# Following an antibody's mutations against a Methanobacterium ABM domain

The target was an ABM domain-containing protein from Methanobacterium: MEVITFVEGNVPISKIKEFESDYKNLKQNEKPEGMIASYLIQDADRKGRYIIETVWVSQEALDKMGNEQLEVVELFERSGIRPTIRAYNMVNNF

The starting binder was an antibody Fv: VH: EVQLVESGGGLVQPGGSLRLSCAASGFTLSYYFMHWVRQAPGKGLEWVASINVLFGLTSYADSVKGRFTISADTSKNTAYLQMNSLRAEDTAVYYCARGGSDKKKKGYYFGFDYWGQGTLVTVSS VL: DIQMTQSPSSLSASVGDRVTITCRASQSDSKLSVAWYQQKPGKAPKLLIYSTSNLQSGVPSRFSGSRSGTDFTLTISSLQPEDFATYYCQQDGGKYPLTFGQGTKVELK

Modelled complex:
Amino acid sequence: MEVITFVEGNVPISKIKEFESDYKNLKQNEKPEGMIASYLIQDADRKGRYIIETVWVSQEALDKMGNEQLEVVELFERSGIRPTIRAYNMVNNF
Amino acid sequence: EVQLVESGGGLVQPGGSLRLSCAASGFTLSYYFMHWVRQAPGKGLEWVASINVLFGLTSYADSVKGRFTISADTSKNTAYLQMNSLRAEDTAVYYCARGGSDKKKKGYYFGFDYWGQGTLVTVSS
Amino acid sequence: DIQMTQSPSSLSASVGDRVTITCRASQSDSKLSVAWYQQKPGKAPKLLIYSTSNLQSGVPSRFSGSRSGTDFTLTISSLQPEDFATYYCQQDGGKYPLTFGQGTKVELK
Repeated sequence: MEVITFVEGNVPISKIKEFESDYKNLKQNEKPEGMIASYLIQDADRKGRYIIETVWVSQEALDKMGNEQLEVVELFERSGIRPTIRAYNMVNNF
Repeated sequence: EVQLVESGGGLVQPGGSLRLSCAASGFTLSYYFMHWVRQAPGKGLEWVASINVLFGLTSYADSVKGRFTISADTSKNTAYLQMNSLRAEDTAVYYCARGGSDKKKKGYYFGFDYWGQGTLVTVSS
Repeated sequence: DIQMTQSPSSLSASVGDRVTITCRASQSDSKLSVAWYQQKPGKAPKLLIYSTSNLQSGVPSRFSGSRSGTDFTLTISSLQPEDFATYYCQQDGGKYPLTFGQGTKVELK
């Protein structure tokens, strides 16, 4: 069963360019085995409110990645914020 | 100094419940996997449950699935094992252990590097 | 589920002997790996080897781990008095359940 993770935070406006660049730099690495996709998404109405959404083939693939999941959290922490973290089982998709 | 201290073991009747605690010190629970492993008297080690604390995702051995719940309270730096519908075969020393990710290692389970000293659970009428 | 079958169940050895313990996985998987633990009576297990061949910090270099196919091996190159204990392997490759082998008791001859 696929798992989707959300890491969300409010990035100060003065740090948005650096934050988006840091995310892009993470994506220059090879995609980890078992990661289907990663998205950096922004609230349509609130600039600076970002979610990094990651889709994994399974909980085992997510758990196997260990420290790489901390890298996403650290992106927000470098912007001076502690993100909210959630995980869900993907029970269906199109 | 990393330290894990289990508590909450004791004597309980079949069908009863018990909650084990694993108080952690010397590290932040949020960045680690936590595990429960049990050992029946004179027997080998049996993996019971694991929690990916960062995401709150859990896994269980088939023998305990539906009866036991692993959890973590990051504000207390403590992991728990809620044991319900206890059976005689659940009698064991229960260890908590730390494992999983290290900031400097790629994402593998890397064995259980720190263990508590265990707490005894006896299920007997 | 991957079962880990450990052999031998016990052995007798002398100080200075080379000791080999084998753990066989029930399924072939290129991503499978094993951790090895030492346990002394009345004590919690102690991690020796993780991810098949990596020596845990503070563990003497006489301990080593290797793999051949579905067989994983713990080797003690020169047994010391403090090495008399029970040894367990565990599947640690990120596939649940994280099963243990049955254990190998290493006794003084």

Binder residues carry H: for the heavy chain or L: for the light chain, while target residues have no prefix. Numbering runs sequentially along each chain and follows no antibody scheme. All structures and binding effects here were computed and would need confirming by experiment.

The site combined a helical stretch from Gln59 to Val73, strand residues including Thr5, Ile85 and Ala87, and Glu33 in a loop. In the starting model, H:Leu54, H:Phe55 and H:Leu57 of CDR-H2 covered a largely nonpolar patch between helix and strands. H:Asn52 and L:Tyr96 hydrogen-bonded to Asp63, CDR-H3 lay along Lys64 and Asn67, and L:Lys31 formed a salt bridge with Glu33.

Each variant was built on and compared with the template, the best design up to that point.

## Variant 1

The variant with H:Leu29 to Ile and H:Tyr32 to Pro was predicted to lose affinity for the target. Neither CDR-H1 position held a steady contact before or after, so the contacts did not explain the loss. Proline restricts the backbone and may have altered the loop's shape. The starting design remained the template.

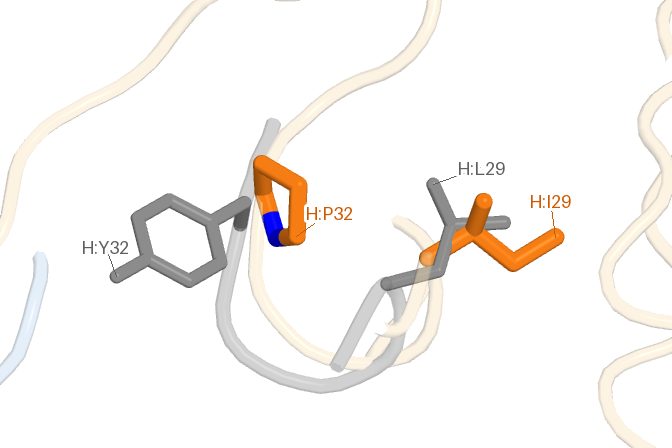
H:Leu29 to Ile and H:Tyr32 to Pro, with old side chains gray and new ones orange; target residues, blue in these close-ups, are too distant to appear. The close-ups each come from a single predicted structure, whose polar contacts are dashed; the text counts only contacts that most of the models share.

## Variant 2

Incorporating H:Ser30 to Gly, H:Phe33 to Asn and H:Tyr108 to Gln boosted predicted affinity. In CDR-H1, H:Phe33 had rested against Asp63, whereas asparagine hydrogen-bonded to that residue's backbone. In CDR-H3, H:Gln108 kept the backbone-to-backbone hydrogen bond with Lys64 but shifted its packing from Lys64 to Gly66. Position H:30 made no steady contact either way.

H:Asn52 and H:Phe110 also gained packing against Asp63. A small polar side chain may have let these neighbours close in around the aspartate, though no single mutation could be credited. This became the template.

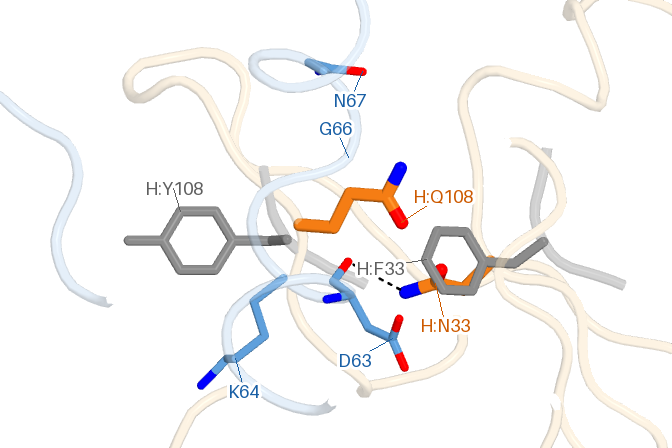
H:Tyr108 to Gln and H:Phe33 to Asn beside Asp63, Lys64, Gly66 and Asn67.

## Variant 3

With H:Leu54 to Val and H:Leu57 to Val, predicted binding suffered badly. In the template, H:Leu54 lay against Gln69, Leu70, Val73 and Ile85, and H:Leu57 against Gln59 and Ala87. The variant could not be placed reliably on the target. Valine is hydrophobic too, but it is shorter and branches nearer the backbone, so it may have lacked the reach. Both leucines stayed.

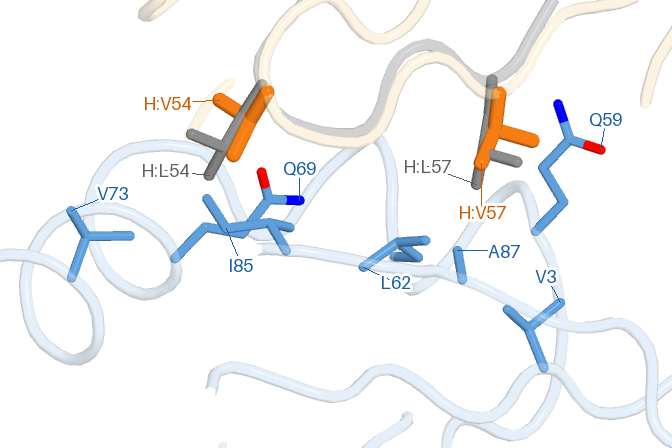
H:Leu54 to Val and H:Leu57 to Val with Gln59, Gln69, Val73, Ile85 and Ala87.

## Variant 4

When H:Ser59 to Val and H:Gly107 to Tyr were applied, modelled binding strengthened. In CDR-H2, valine gave up the serine's hydrogen bond to Gln59 and only grazed that residue. In CDR-H3, tyrosine brushed Lys64 and Asn67 as glycine had, and also reached Met65.

Such faint contacts hardly accounted for the gain, although replacing a flexible glycine might have steadied the loop. Both mutations were carried forward.

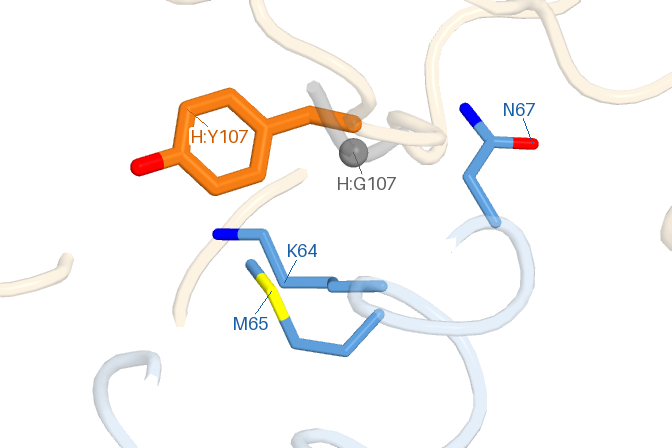
H:Gly107 to Tyr next to Lys64, Met65 and Asn67.

## Variant 5

The variant combining H:Leu57 to Phe, H:Thr58 to Val and L:Gly94 to Ser was expected to bind more weakly than the template. Phenylalanine kept the leucine's contacts with Gln59 and Ala87 and added Val3, Leu62, Tyr88 and Asn89. Before and after, H:58 only skimmed Gln59, and L:94 in CDR-L3 only skimmed Glu60.

Touching more of the target was not enough. The ring may have fitted awkwardly, or the other mutations may have strained their loops. The template was unchanged.

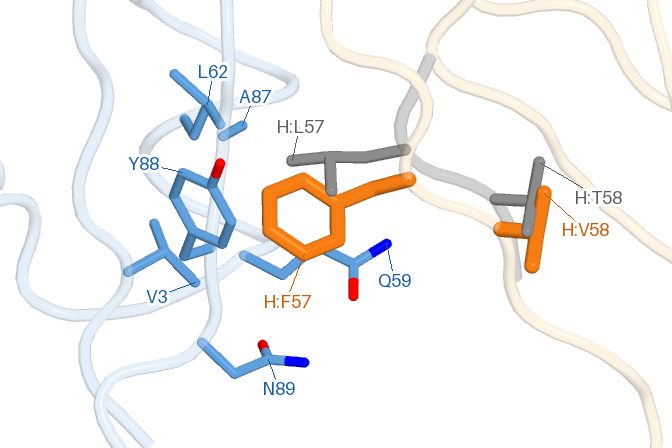
H:Leu57 to Phe and H:Thr58 to Val near Val3, Gln59, Leu62, Ala87, Tyr88 and Asn89.

## Variant 6

After H:Leu54 to Lys and H:Gln108 to Met, predicted engagement of the target waned. Methionine preserved the backbone bond to Lys64 and the packing on Lys64 and Gly66. Lysine lost the leucine's fit against Gln69 and Ile85, making only glancing contact with Asn67, Leu70 and Ile85. A charged side chain beside a nonpolar patch was the likelier cause, though it was not tested alone. Neither mutation was kept.

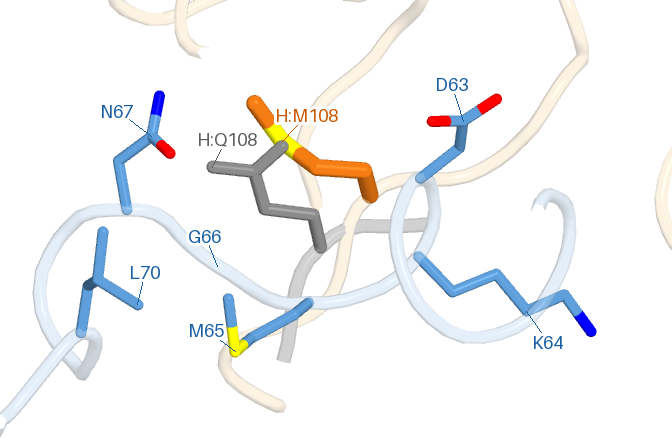
H:Gln108 to Met alongside Lys64, Gly66 and Asn67.

## Variant 7

The variant with H:Tyr107 to Asp, H:Gln108 to Arg and L:Tyr96 to Leu was predicted to lose much of its affinity. No dependable complex emerged, so its new contacts were unknown. In the template, L:Tyr96 of CDR-L3 had hydrogen-bonded to Asp63 and packed against Glu60, and leucine has no hydroxyl to offer the aspartate. The other mutations put charges where neutral residues had met Lys64. Any of these could have contributed, and the template stood.

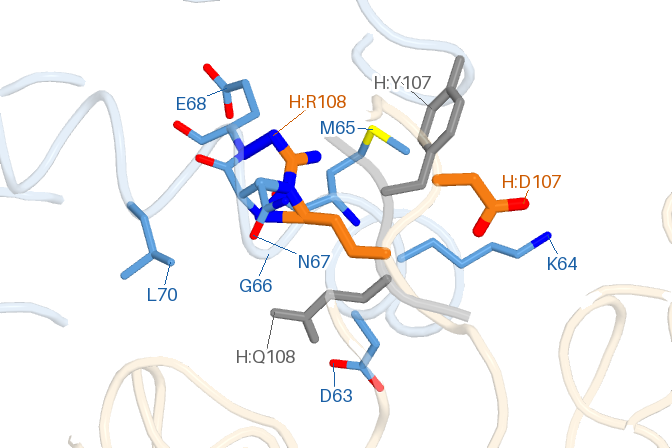
H:Gln108 to Arg and H:Tyr107 to Asp with the target stretch from Asp63 to Glu68.

## Variant 8

Incorporating H:Leu54 to His and H:Leu57 to His sharply reduced predicted affinity. The leucines had covered Gln69 and Ile85, and Gln59 and Ala87, respectively, while the histidine version found no convincing binding position. Flat, polar rings probably suited this surface poorly. Together with the valine pair, this suggested that both shape and hydrophobicity mattered here. The leucines were retained.

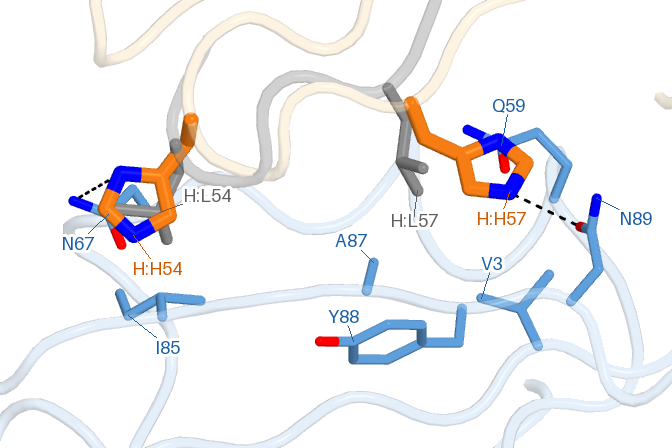
H:Leu57 to His and H:Leu54 to His near Val3, Gln59, Asn67, Ile85 and Ala87.

## Variant 9

With H:Gln108 to Phe, H:Phe112 to Leu and L:Lys95 to Arg, computed binding improved. H:Phe108 kept the backbone bond to Lys64 and extended its packing from Lys64 and Gly66 to Asn67. Position H:112 in CDR-H3 had no steady contact, and L:95 in CDR-L3 stayed at the fringe of Glu60. Meanwhile, L:Tyr96 lost its backbone hydrogen bond to Glu60.

Glycine leaves a helix surface exposed, so a flat ring over Gly66 was a plausible benefit, though its share could not be separated. All three mutations entered the template.

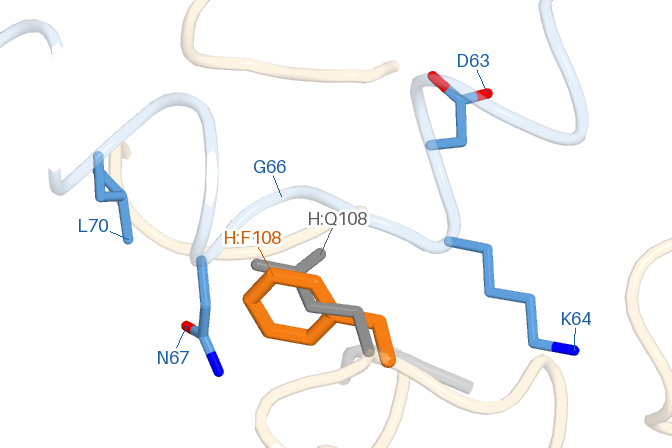
H:Gln108 to Phe beside Lys64, Gly66, Asn67 and Leu70.

## Variant 10

When H:Asn52 to Arg and H:Phe110 to Tyr were applied, predicted binding weakened greatly. H:Asn52 had hydrogen-bonded to Asp63, and H:Phe110 of CDR-H3 had sat against Glu60, Asp63 and Lys64. The variant's placement was too uncertain to read contacts from. Arginine complements aspartate in charge, but it may have been too long for this space, and tyrosine's hydroxyl may have added crowding. Both mutations were dropped.

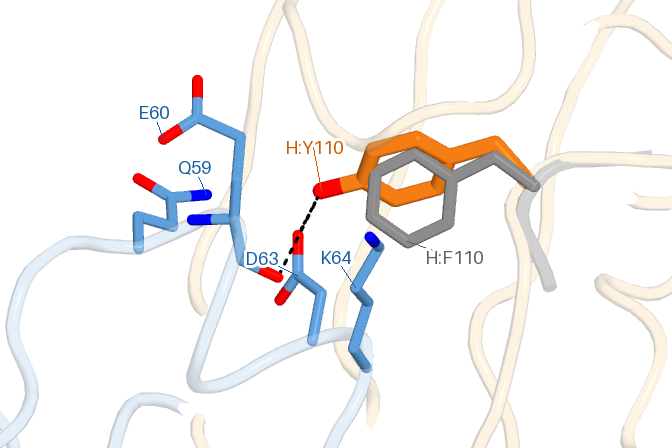
H:Phe110 to Tyr with Gln59, Glu60, Asp63 and Lys64.

## Variant 11

The variant carrying H:Asn33 to Lys, H:Phe55 to Ser and H:Phe110 to Tyr was expected to bind far more weakly than the template. It yielded no reliable complex. H:Phe55 had bridged helix and strands through Thr5, Leu62, Gln69, Ile85 and Ala87, a space serine is too small to fill. The other mutations replaced the asparagine bonded to Asp63's backbone and again altered the ring beside it, so the blame could not be divided. The template held.

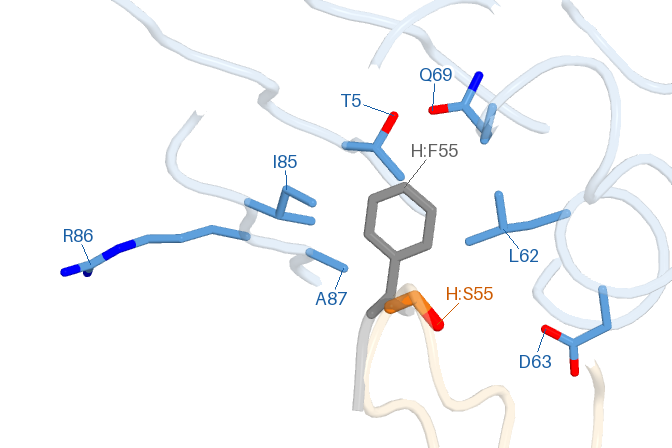
H:Phe55 to Ser, overlaid on the template's pose, among Thr5, Leu62, Gln69, Ile85 and Ala87.

## Variant 12

After H:Leu29 to Ile and H:Tyr32 to Pro, the pair from variant 1, predicted engagement of the target intensified. Neither position made steady contact, but their neighbour H:Tyr31 gained a hydrogen bond to the backbone of Leu62 and packing against Asp63 and Gly66. In exchange, H:Asn33 lost its bond to Asp63's backbone, H:Asn52 its packing on Asp63, and H:Leu54 its packing on Gln69.

The pair apparently repositioned H:Tyr31. Its effect depended on the surrounding sequence, perhaps because H:Gly30 and H:Asn33 now let the loop accommodate proline. This became the template.

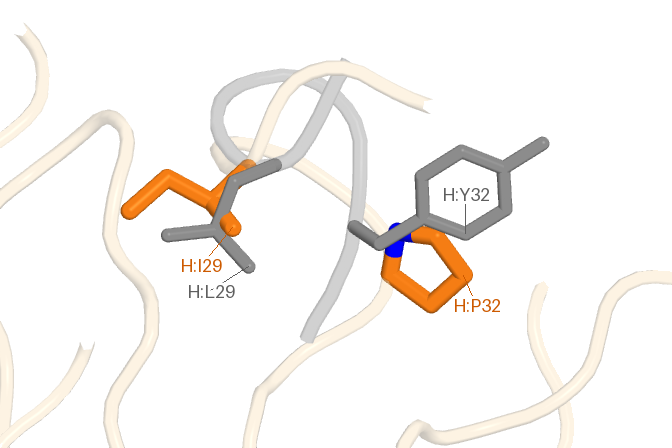
H:Leu29 to Ile and H:Tyr32 to Pro, with no target residue near enough to draw.

## Variant 13

The variant with H:Tyr31 to Ile and H:Tyr107 to Arg was predicted to lose a great deal of affinity. Isoleucine kept the contact with Leu70 but lost the tyrosine's bond to Leu62 and its packing on Asp63 and Gly66. H:Tyr107 had by now settled against Lys64. Arginine instead packed on Met65 and formed a salt bridge with Glu33, while bringing its positive charge close to Lys64.

The lost tyrosine contacts and that repulsion presumably outweighed the salt bridge. Both tyrosines stayed.

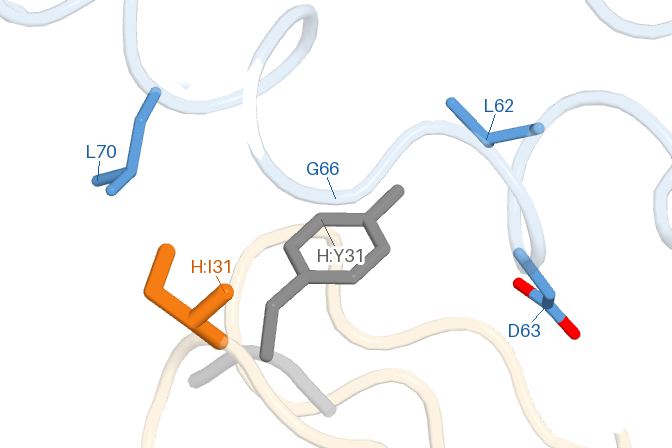
H:Tyr31 to Ile facing Leu62, Asp63, Gly66 and Leu70.

## Variant 14

Incorporating H:Thr58 to Val and L:Tyr96 to Phe cut predicted affinity steeply. H:Thr58 had only grazed Gln59, whereas L:Tyr96 had packed on Glu60 and hydrogen-bonded to Asp63. The variant could not be positioned with confidence. Phenylalanine keeps the ring but lacks the hydroxyl, which pointed to the Asp63 bond. However, H:Thr58 to Val had also appeared in the unsuccessful variant 5 and could not be cleared. Neither was adopted.

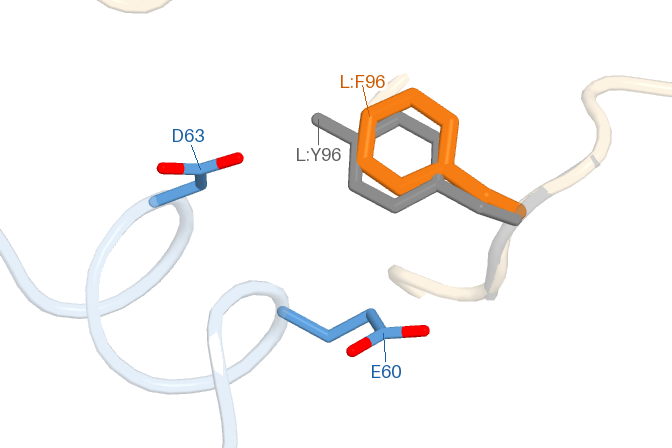
L:Tyr96 to Phe, overlaid on the template's pose, beside Glu60 and Asp63.

## Variant 15

With H:Tyr31 to Arg, H:Asn33 to Gln and H:Phe110 to Tyr, predicted binding suffered heavily. All three original residues had touched Asp63, H:Asn33 through a hydrogen bond, and the variant gave no trustworthy binding arrangement. Even glutamine's extra methylene may have been too much in such close quarters. H:Phe110 to Tyr had featured in three large losses, but never alone. The template was retained.

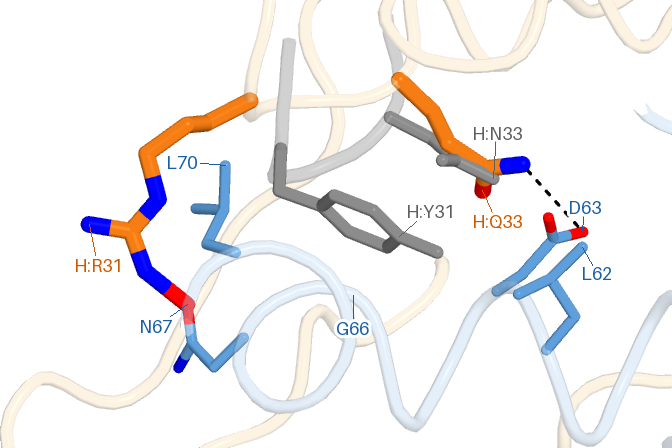
H:Tyr31 to Arg and H:Asn33 to Gln near Leu62, Asp63, Gly66, Asn67 and Leu70.

## The resulting design

Variant 12 was the best overall, with a confidently modelled interface and far better predicted binding than the start: VH: EVQLVESGGGLVQPGGSLRLSCAASGFTIGYPNMHWVRQAPGKGLEWVASINVLFGLTVYADSVKGRFTISADTSKNTAYLQMNSLRAEDTAVYYCARGGSDKKKKYFYFGLDYWGQGTLVTVSS VL: DIQMTQSPSSLSASVGDRVTITCRASQSDSKLSVAWYQQKPGKAPKLLIYSTSNLQSGVPSRFSGSRSGTDFTLTISSLQPEDFATYYCQQDGGRYPLTFGQGTKVELK

It carried H:Ile29, H:Gly30, H:Pro32, H:Asn33, H:Val59, H:Tyr107, H:Phe108, H:Leu112 and L:Arg95.

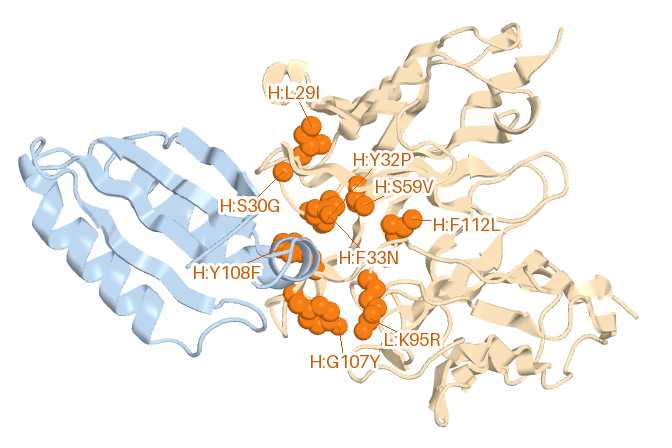
The final complex, with the target pale blue, the binder pale orange and side chains that differ from the start as orange spheres.

## What this target wants from a binder

The predictions favored surrounding Asp63 with neutral hydrogen-bonding groups, from H:Asn33, H:Asn52 and L:Tyr96, flanked by the rings of H:Tyr31 and H:Phe110. At the patch around Leu62, Ile85 and Ala87, they favored phenylalanine at H:55 between leucines at H:54 and H:57. Along Lys64, Gly66 and Asn67, they favored aromatics at H:107 and H:108, with the backbone of H:108 bonded to Lys64. L:Lys31 supplied a salt bridge to Glu33 at the edge.

The models argued against longer or positively charged side chains around Asp63, removing the hydroxyl of L:Tyr96, resizing or adding polarity to the CDR-H2 hydrophobic residues, and placing charges at H:107. Since mutations always came in groups, these single-position preferences remained inferences. The predictions also favored retesting loop residues outside the interface, because the same CDR-H1 pair hurt one template and helped another.